Engineer: The target is an acyl carrier protein from Flavobacteriales. The site is mostly helical, with some loop residues, and the binder is an antibody Fv.

Target sequence: MDEFKIRFNKLLVHKFGVHQNQIRPEAYFTKDLGADMLDIVELMLEFENEFNIAIPENEAEKLNTFGDAETYIRNVIENADS

Starting heavy and light chains: VH: QVQLQESGPGLVKPSETLSLTCTVSGFSDNFGLMHWVRQAPGKGLEWLGVIWHPGGTFYNTPFTSRLTISVDTSKNQFSLKLSSVTAADTAVYYCARKKFLSGEHWGQGTLVTVSS VL: EIVLTQSPDFQSVTPKEKVTITCRASQSVGTILHWYQQKPDQSPKLLIKHASTLQSGIPSRFSGSGSGTDFTLTINSLEAEDAATYYCQQASSLPLTFGQGTKLEIK

Structure prediction before any mutation:
């Protein structure tokens, strides 16, 4: 729908091979997609690169679902305005 | 298709530095996470560490003072250096590339013998 | 560091038999436990990810179960090609650790 969501979904589909119907806000990286700890590190690095943001480790460990990640990234991007 | 190949000297003298290179060939626009794993003759697998970008590393606890893992993305190369080696460091060394949902790729391994 | 203890260390088995290998973790790993197969002179091969998810190209006779600290790899009808050493690996916390391995031989 919006430009951010389009970029977020494209990253997941094209870089990680996630199916569009798996991108639900409540879906867990671990139990729903089978990510291990290092898969999550890879996901966070790709988010940082795509959106040109930093995700500190203490924040990354709170991001357990697609919704968590989306909300965090939107907040960081929007609060960088001036 | 992605292929990994370890290379380096097969013999290293005690107290010297073991130096290995892992070359990634085939198509890749994303390196994923690169791991080093070793296996002493007749023994099990031992995880050494991982790198995801220059300066983004984690080393297994026994190796934190001796191990350096580095990457040169322009050459598609990952390197391992292990200083102050002893006979206990004799092993087959594997590099492995892991990318989420895309599976894993392992090199064939290279034997390094530490002997005077 | 999470220590993984496999049982048995070694087993000699007859083809077509059911084989069970266990892996016990020193603390909970949730379901983030993987199984690898290694044949002589080969690199390890991922069989099962996340306790029970069979990887593409792996025969359906392989299955995994468990959560927390106790995990099982099962081969329902052993084939001669399954003679190998099997390792569990936890990826719940760094450093990643492997079990000591279970060697299966064919009688």
């Amino acid at each position: 729908m919006d430009e951010f969501k389009i970029r977020f979904n494209k990253l997941l589909v094209h870089k990680f091979g996630v199916h569009q119907n798996q991108i639900r806000p409540e879906a867990y990286f671990t139990k729903d997609l089978g990510a291990d700890m290092l898969d999550i590190v890879e996901l966070m690095l790709e988010f940082e690169n795509e959106f040109n943001i930093a995700i500190p480790e203490n924040e990354a460990e709170k991001l357990n679902t697609f919704g968590d990640a989306e909300t965090y990234i939107r907040n960081v991007i929007e609060n960088a305005d001036s | 298709q992605v292929q990994l190949q370890e290379s380096g000297p097969g013999l290293v003298k005690p107290s010297e530095t073991l130096s290995l290179t892992c070359t990634v060939s085939g198509f890749s626009d994303n390196f994923g996470l690169m791991h080093w794993v070793r296996q002493a003759p007749g023994k099990g697998l031992e995880w050494l560490g991982v790198i995801w970008h220059p300066g983004g590393t984690f080393y297994n606890t026994p190796f934190t003072s001796r191990l350096t893992i580095s990457v040169d993305t322009s050459k598609n190369q990952f390197s391992l250096k292990l200083s102050s080696v002893t006979a206990a460091d004799t092993a087959v060394y594997y590099c492995a590339r892991k990318k989420f949902l895309s599976g894993e790729h392992w090199g064939q391994g290279t034997l390094v013998t530490v002997s005077s | 560091e999470i220590v993984l203890t496999q049982s048995p260390d070694f087993q000699s088995v007859t083809p077509k038999e059911k084989v069970t290998i266990t892996c016990r973790a020193s603390q909970s790993v949730g379901t983030i436990l993987h199984w690898y197969q290694q044949k002589p002179d080969q690199s390890p091969k991922l069989l099962i990810k996340h306790a029970s998810t069979l990887q593409s190209g792996i025969p359906s006779r392989f299955s995994g179960s468990g959560s927390g600290t106790d995990f099982t790899l099962t081969i329902n009808s052993l084939e001669a090609e399954d003679a190998a050493t099997y390792y569990c690996q936890q990826a719940s916390s760094l450093p990643l650790t492997f079990g000591q391995g279970t060697k299966l031989e064919i009688k």

Analyst: Numbering runs sequentially along each chain, and each design is compared with the template, the best so far. All structures and outcomes here are computed predictions, so real binding may differ.

Engineer: Heavy N30, in CDR-H1, grazes target E42 and E46. Does N30D tighten or loosen the modelled complex?

Analyst: Neither; it is about unchanged, and the template stays. D30 sits near the like charge of target E46, apparently too peripheral for repulsion to matter much.

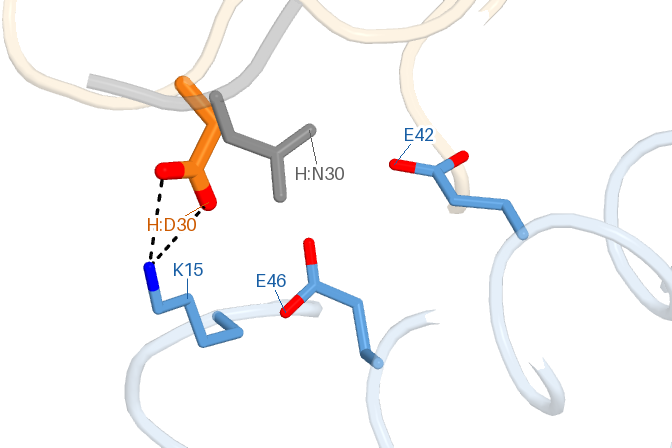
Heavy N30D near target K15, E42 and E46, with the old side chain gray, the new one orange and target residues blue. Each close-up shows one of several predicted models, with close polar atoms joined by dashes; the text goes by what most predictions agree on, which may be fewer bonds.

Engineer: In the same loop, heavy F31 has no lasting contact, while L33 rests against target L38 and E42. Does F31Q/L33V improve or worsen predicted binding?

Analyst: It improves it, and this becomes the template. Q31 meets target K15, V33 keeps both contacts, and heavy K98 now reaches target L38. The smaller valine may make room, but neither mutation can be credited alone.

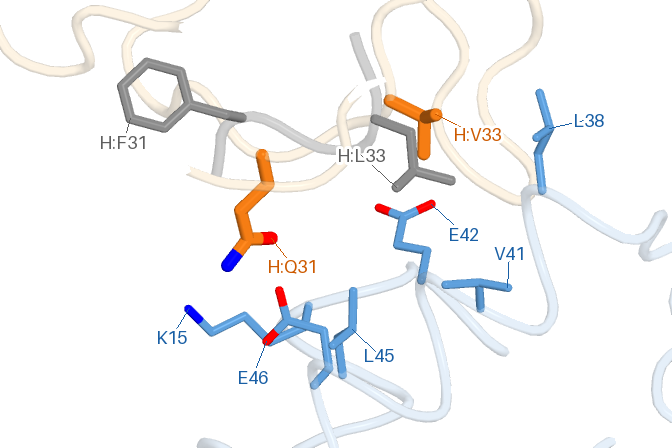
Heavy F31Q/L33V with target K15, L38 and E42.

Engineer: Heavy W52, in CDR-H2, covers target L38, V41, E42 and L45 and hydrogen-bonds to the L38 backbone. Does W52R compromise predicted binding?

Analyst: No, it roughly matches the template, which stays. Of those partners, R52 keeps V41 and L45, and it adds a salt bridge to target E48 while CDR-H3 contacts shift. The bridge may offset the losses.

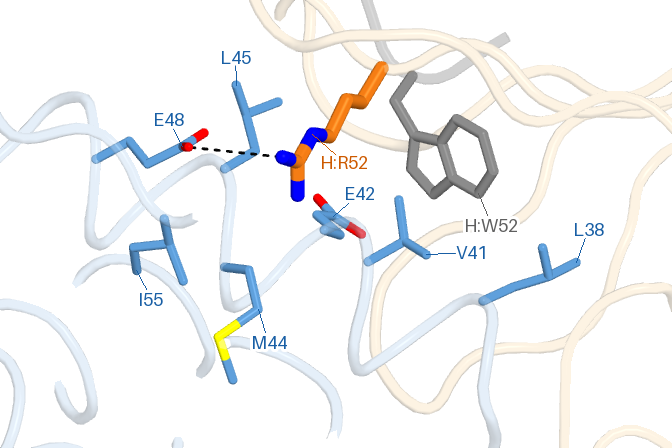
Heavy W52R with target L38, V41, L45 and E48.

Engineer: Light A91, in CDR-L3, lies against target D36 and shares a backbone hydrogen bond with target M37. Does A91G bring stronger predicted binding?

Analyst: No, modelled binding weakens, so alanine stays. Glycine keeps the hydrogen bond but loses the D36 contact, and heavy K99 and F100 lose touch with target K15 and L43, respectively. The methyl group probably supplies packing and steadies the loop.

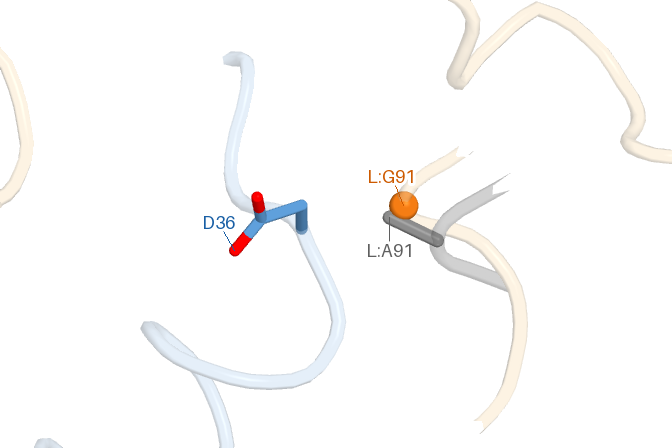
Light A91G beside target D36.

Engineer: Light H50, in CDR-L2, contacts target T30 and G34 and hydrogen-bonds to the target's A35 backbone. Tell me whether H50L raises, lowers or preserves predicted binding.

Analyst: It preserves it, and the template is unchanged. Leucine touches only target G34, suggesting that histidine's other contacts are dispensable.

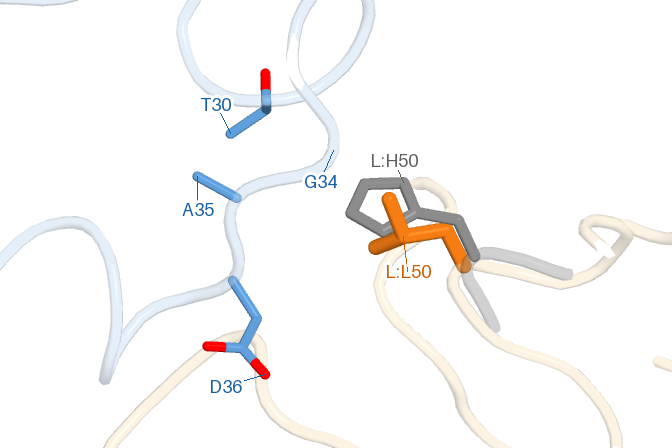
Light H50L with target T30, G34 and A35.

Engineer: Heavy H35, in CDR-H1, only brushes target L38. With H35I, does the modelled binder become less sticky?

Analyst: No, it is predicted to be stickier, and H35I joins the template. Isoleucine packs against target L38, whose hydrocarbon side chain probably prefers it to a polar ring.

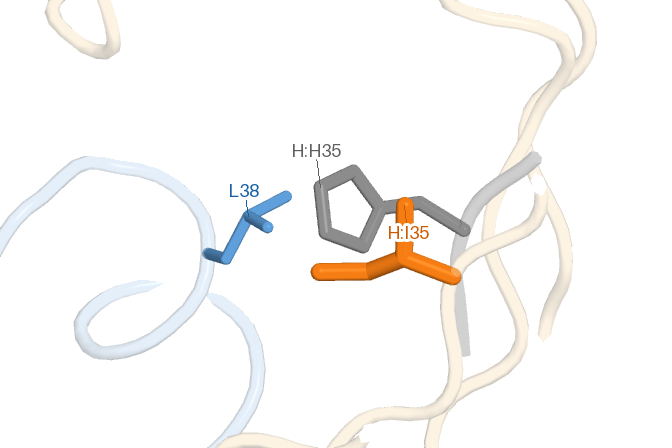
Heavy H35I beside target L38.

Engineer: In this template, heavy Q31 has no stable contact, and heavy L101, in CDR-H3, touches target V18 and L33. Does Q31R/L101A tighten or loosen the modelled complex?

Analyst: Neither, so it is not carried forward. R31 forms a salt bridge with target E46 but approaches the target's positive K15, while A101 just skims target F16. Gains and losses may cancel, or both may be small.

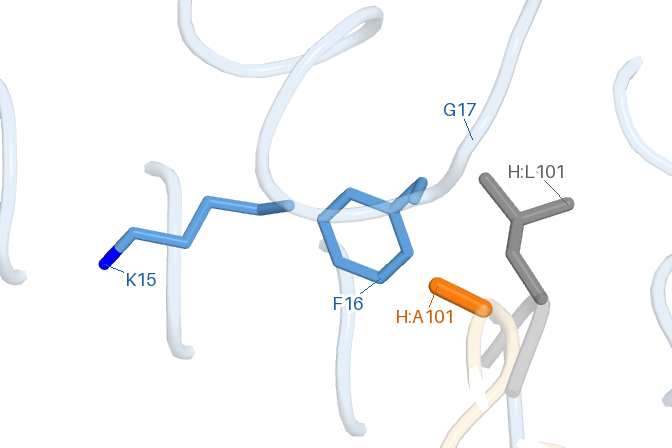
Heavy L101A near target K15, F16 and G17, with the old binder laid onto the new pose.

Engineer: Heavy V33 contacts target L38 and E42, and light A91 still engages target D36 and M37. Does heavy V33L/light A91V improve or worsen predicted binding?

Analyst: It worsens it greatly, and the template stays. Light V91 keeps alanine's contacts, but heavy L33 holds only target L38. Heavy I35 loses that leucine, though heavy H53 gains target L45. Extra bulk may disturb the fit around target L38, but either mutation could be responsible.

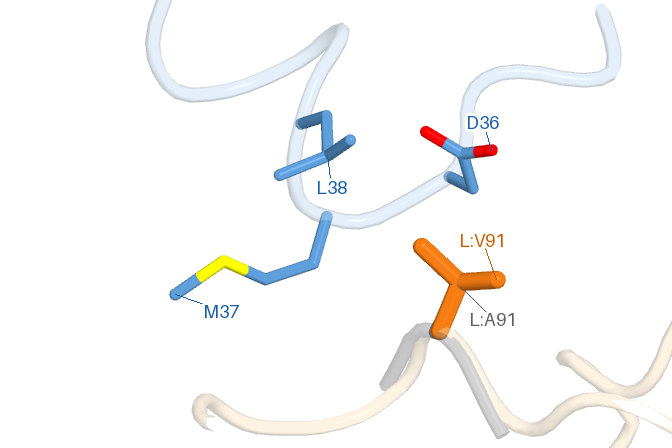
Light A91V with target D36, M37 and L38.

Engineer: Heavy P54, in CDR-H2, rests on target L45 and E46, and light I32, in CDR-L1, on target T30 and D36. Does heavy P54Y/light I32Y bring stronger predicted binding?

Analyst: No, it weakens in the model, and neither is kept. Both tyrosines retain the old partners and add hydrogen bonds, Y54 to target E46 and N49, and Y32 to target T30. These contacts don't explain the decline.

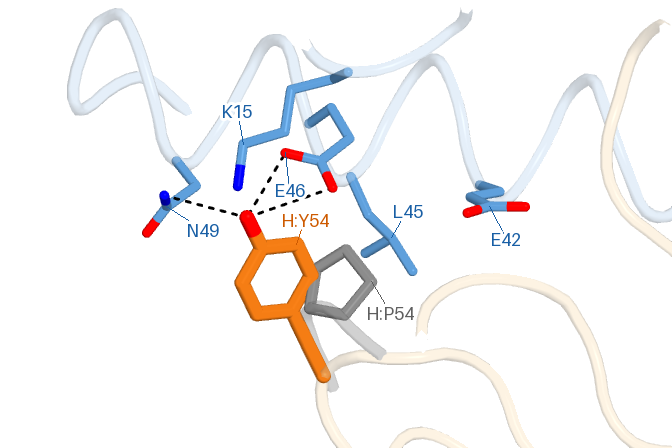
Heavy P54Y with target L45, E46 and N49.

Engineer: Heavy G56, in CDR-H2, makes no consistent contact. Does G56T raise, lower or preserve predicted binding?

Analyst: It raises it, and G56T enters the template. Threonine reaches target L45, probably extending the nonpolar surface that heavy W52 already covers.

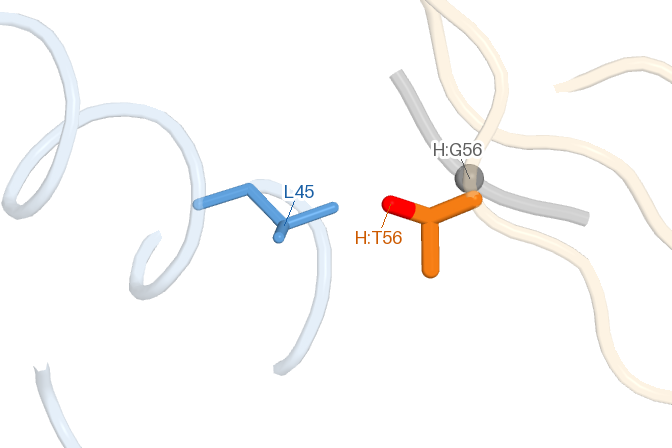
Heavy G56T beside target L45.

Engineer: Heavy V33 now only grazes target L38 and E42. With V33K, is the binder expected to become less sticky?

Analyst: No, about equally sticky in the model, so valine stays. K33 lies against target L38 and forms salt bridges with target D39 and E42, but heavy K98 loses its own bridge to D39. The lysines may be competing for one partner.

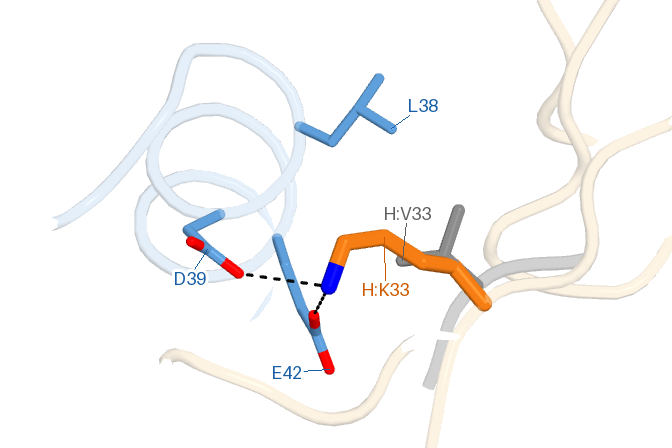
Heavy V33K with target L38, D39 and E42.

Engineer: Heavy W52 still spans target L38, V41, E42 and L45, with its hydrogen bond to the backbone. Does W52I tighten or loosen the modelled complex?

Analyst: It loosens it, so tryptophan stays. I52 loses both packing and hydrogen bonding with target L38, and heavy T56 loses target L45, although heavy V33 settles against target L38 and E42. Unlike arginine, isoleucine offers no polar interaction in return, which may explain the difference.

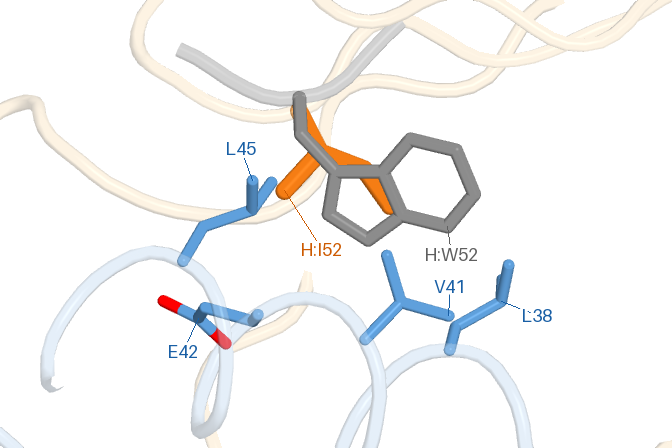
Heavy W52I with target L38, V41, E42 and L45.

Engineer: Light S92, in CDR-L3, makes glancing contact with target M37. Does S92F compromise predicted binding?

Analyst: No, it is level with the template, which stays. Phenylalanine also just brushes target M37, so the ring seems to find little to pack against.

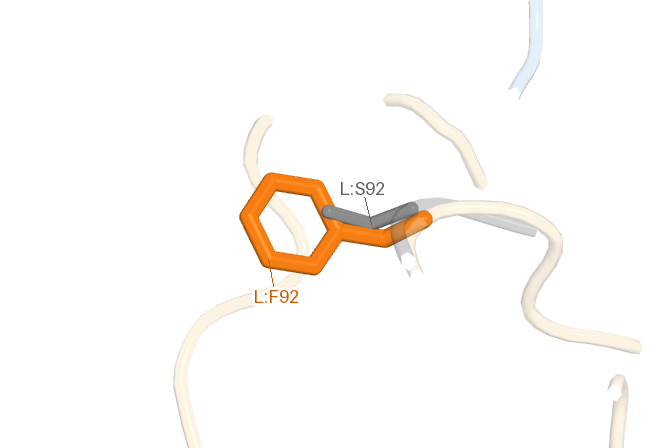
Light S92F, with no target residue close enough to draw.

Engineer: Heavy K98, in CDR-H3, forms salt bridges with target D36 and D39 and touches target L38. Heavy W52 has the same contacts as before. Does W52Y/K98Y bring stronger predicted binding?

Analyst: No, computed binding weakens, and the pair is set aside. Y52 reproduces tryptophan's contacts. Y98 packs against target L38 and D39, but replaces both salt bridges with hydrogen bonds. Losing the charge is a plausible cause, though this pair alone cannot establish it.

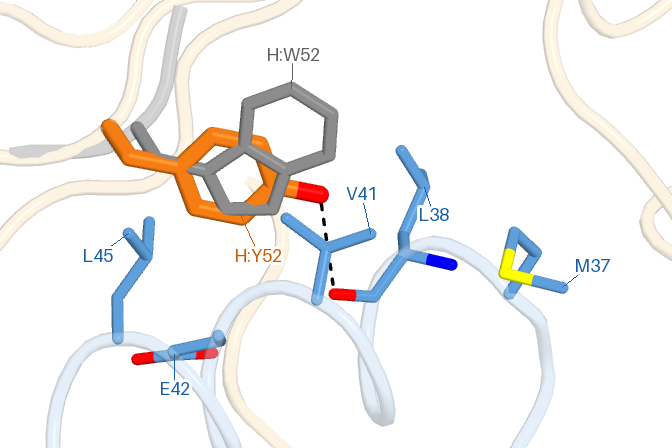
Heavy W52Y, from the paired design, with target M37, L38, V41, E42 and L45.

Engineer: Starting from those same tryptophan contacts, does heavy W52Y alone raise, lower or preserve predicted binding?

Analyst: It preserves it, and the template stays. Y52 keeps the hydrogen bond and contacts with target V41, E42 and L45. It and heavy I35 stop packing against target L38, while heavy V33 gains that contact and heavy F58 meets target V41. This points to K98Y as the likely liability in the pair.

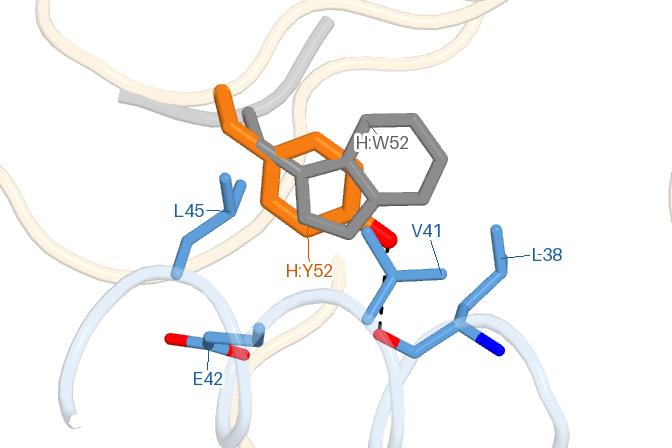
Heavy W52Y with target L38, V41, E42 and L45.

Engineer: Which design ranks best overall?

Analyst: Heavy F31Q/L33V/H35I/G56T, with the light chain unchanged. Its predicted binding is far better than the starting design's, and its interface is modelled with confidence.

Its sequences: VH: QVQLQESGPGLVKPSETLSLTCTVSGFSDNQGVMIWVRQAPGKGLEWLGVIWHPGTTFYNTPFTSRLTISVDTSKNQFSLKLSSVTAADTAVYYCARKKFLSGEHWGQGTLVTVSS VL: EIVLTQSPDFQSVTPKEKVTITCRASQSVGTILHWYQQKPDQSPKLLIKHASTLQSGIPSRFSGSGSGTDFTLTINSLEAEDAATYYCQQASSLPLTFGQGTKLEIK

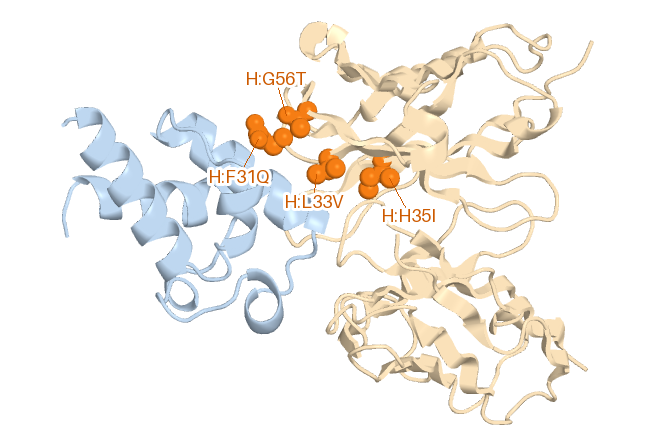
The whole final complex, with the target pale blue, the binder pale orange and side chains that differ from the start as orange spheres.

Engineer: What does this target want from a binder?

Analyst: The predictions favor nonpolar packing around target L38, supplied by heavy I35, V50 and W52 and light L96, with heavy T56 extending coverage of target L45. Heavy position 52 suits a large side chain capable of polar bonding: tryptophan, tyrosine or arginine. Target D36 and D39 appear to want a positive partner, here heavy K98. Alanine is favored at light 91, against target D36 and the M37 backbone. Heavy F100 covers target F16 and L43, though no design varies it.

The predictions argue against glycine at light 91, isoleucine at heavy 52 and probably tyrosine at heavy 98. They also disfavor heavy P54Y/light I32Y and especially heavy V33L/light A91V. Extra hydrogen bonds or salt bridges do not by themselves promise better predicted binding; the single mutations that help add packing against the target's leucines.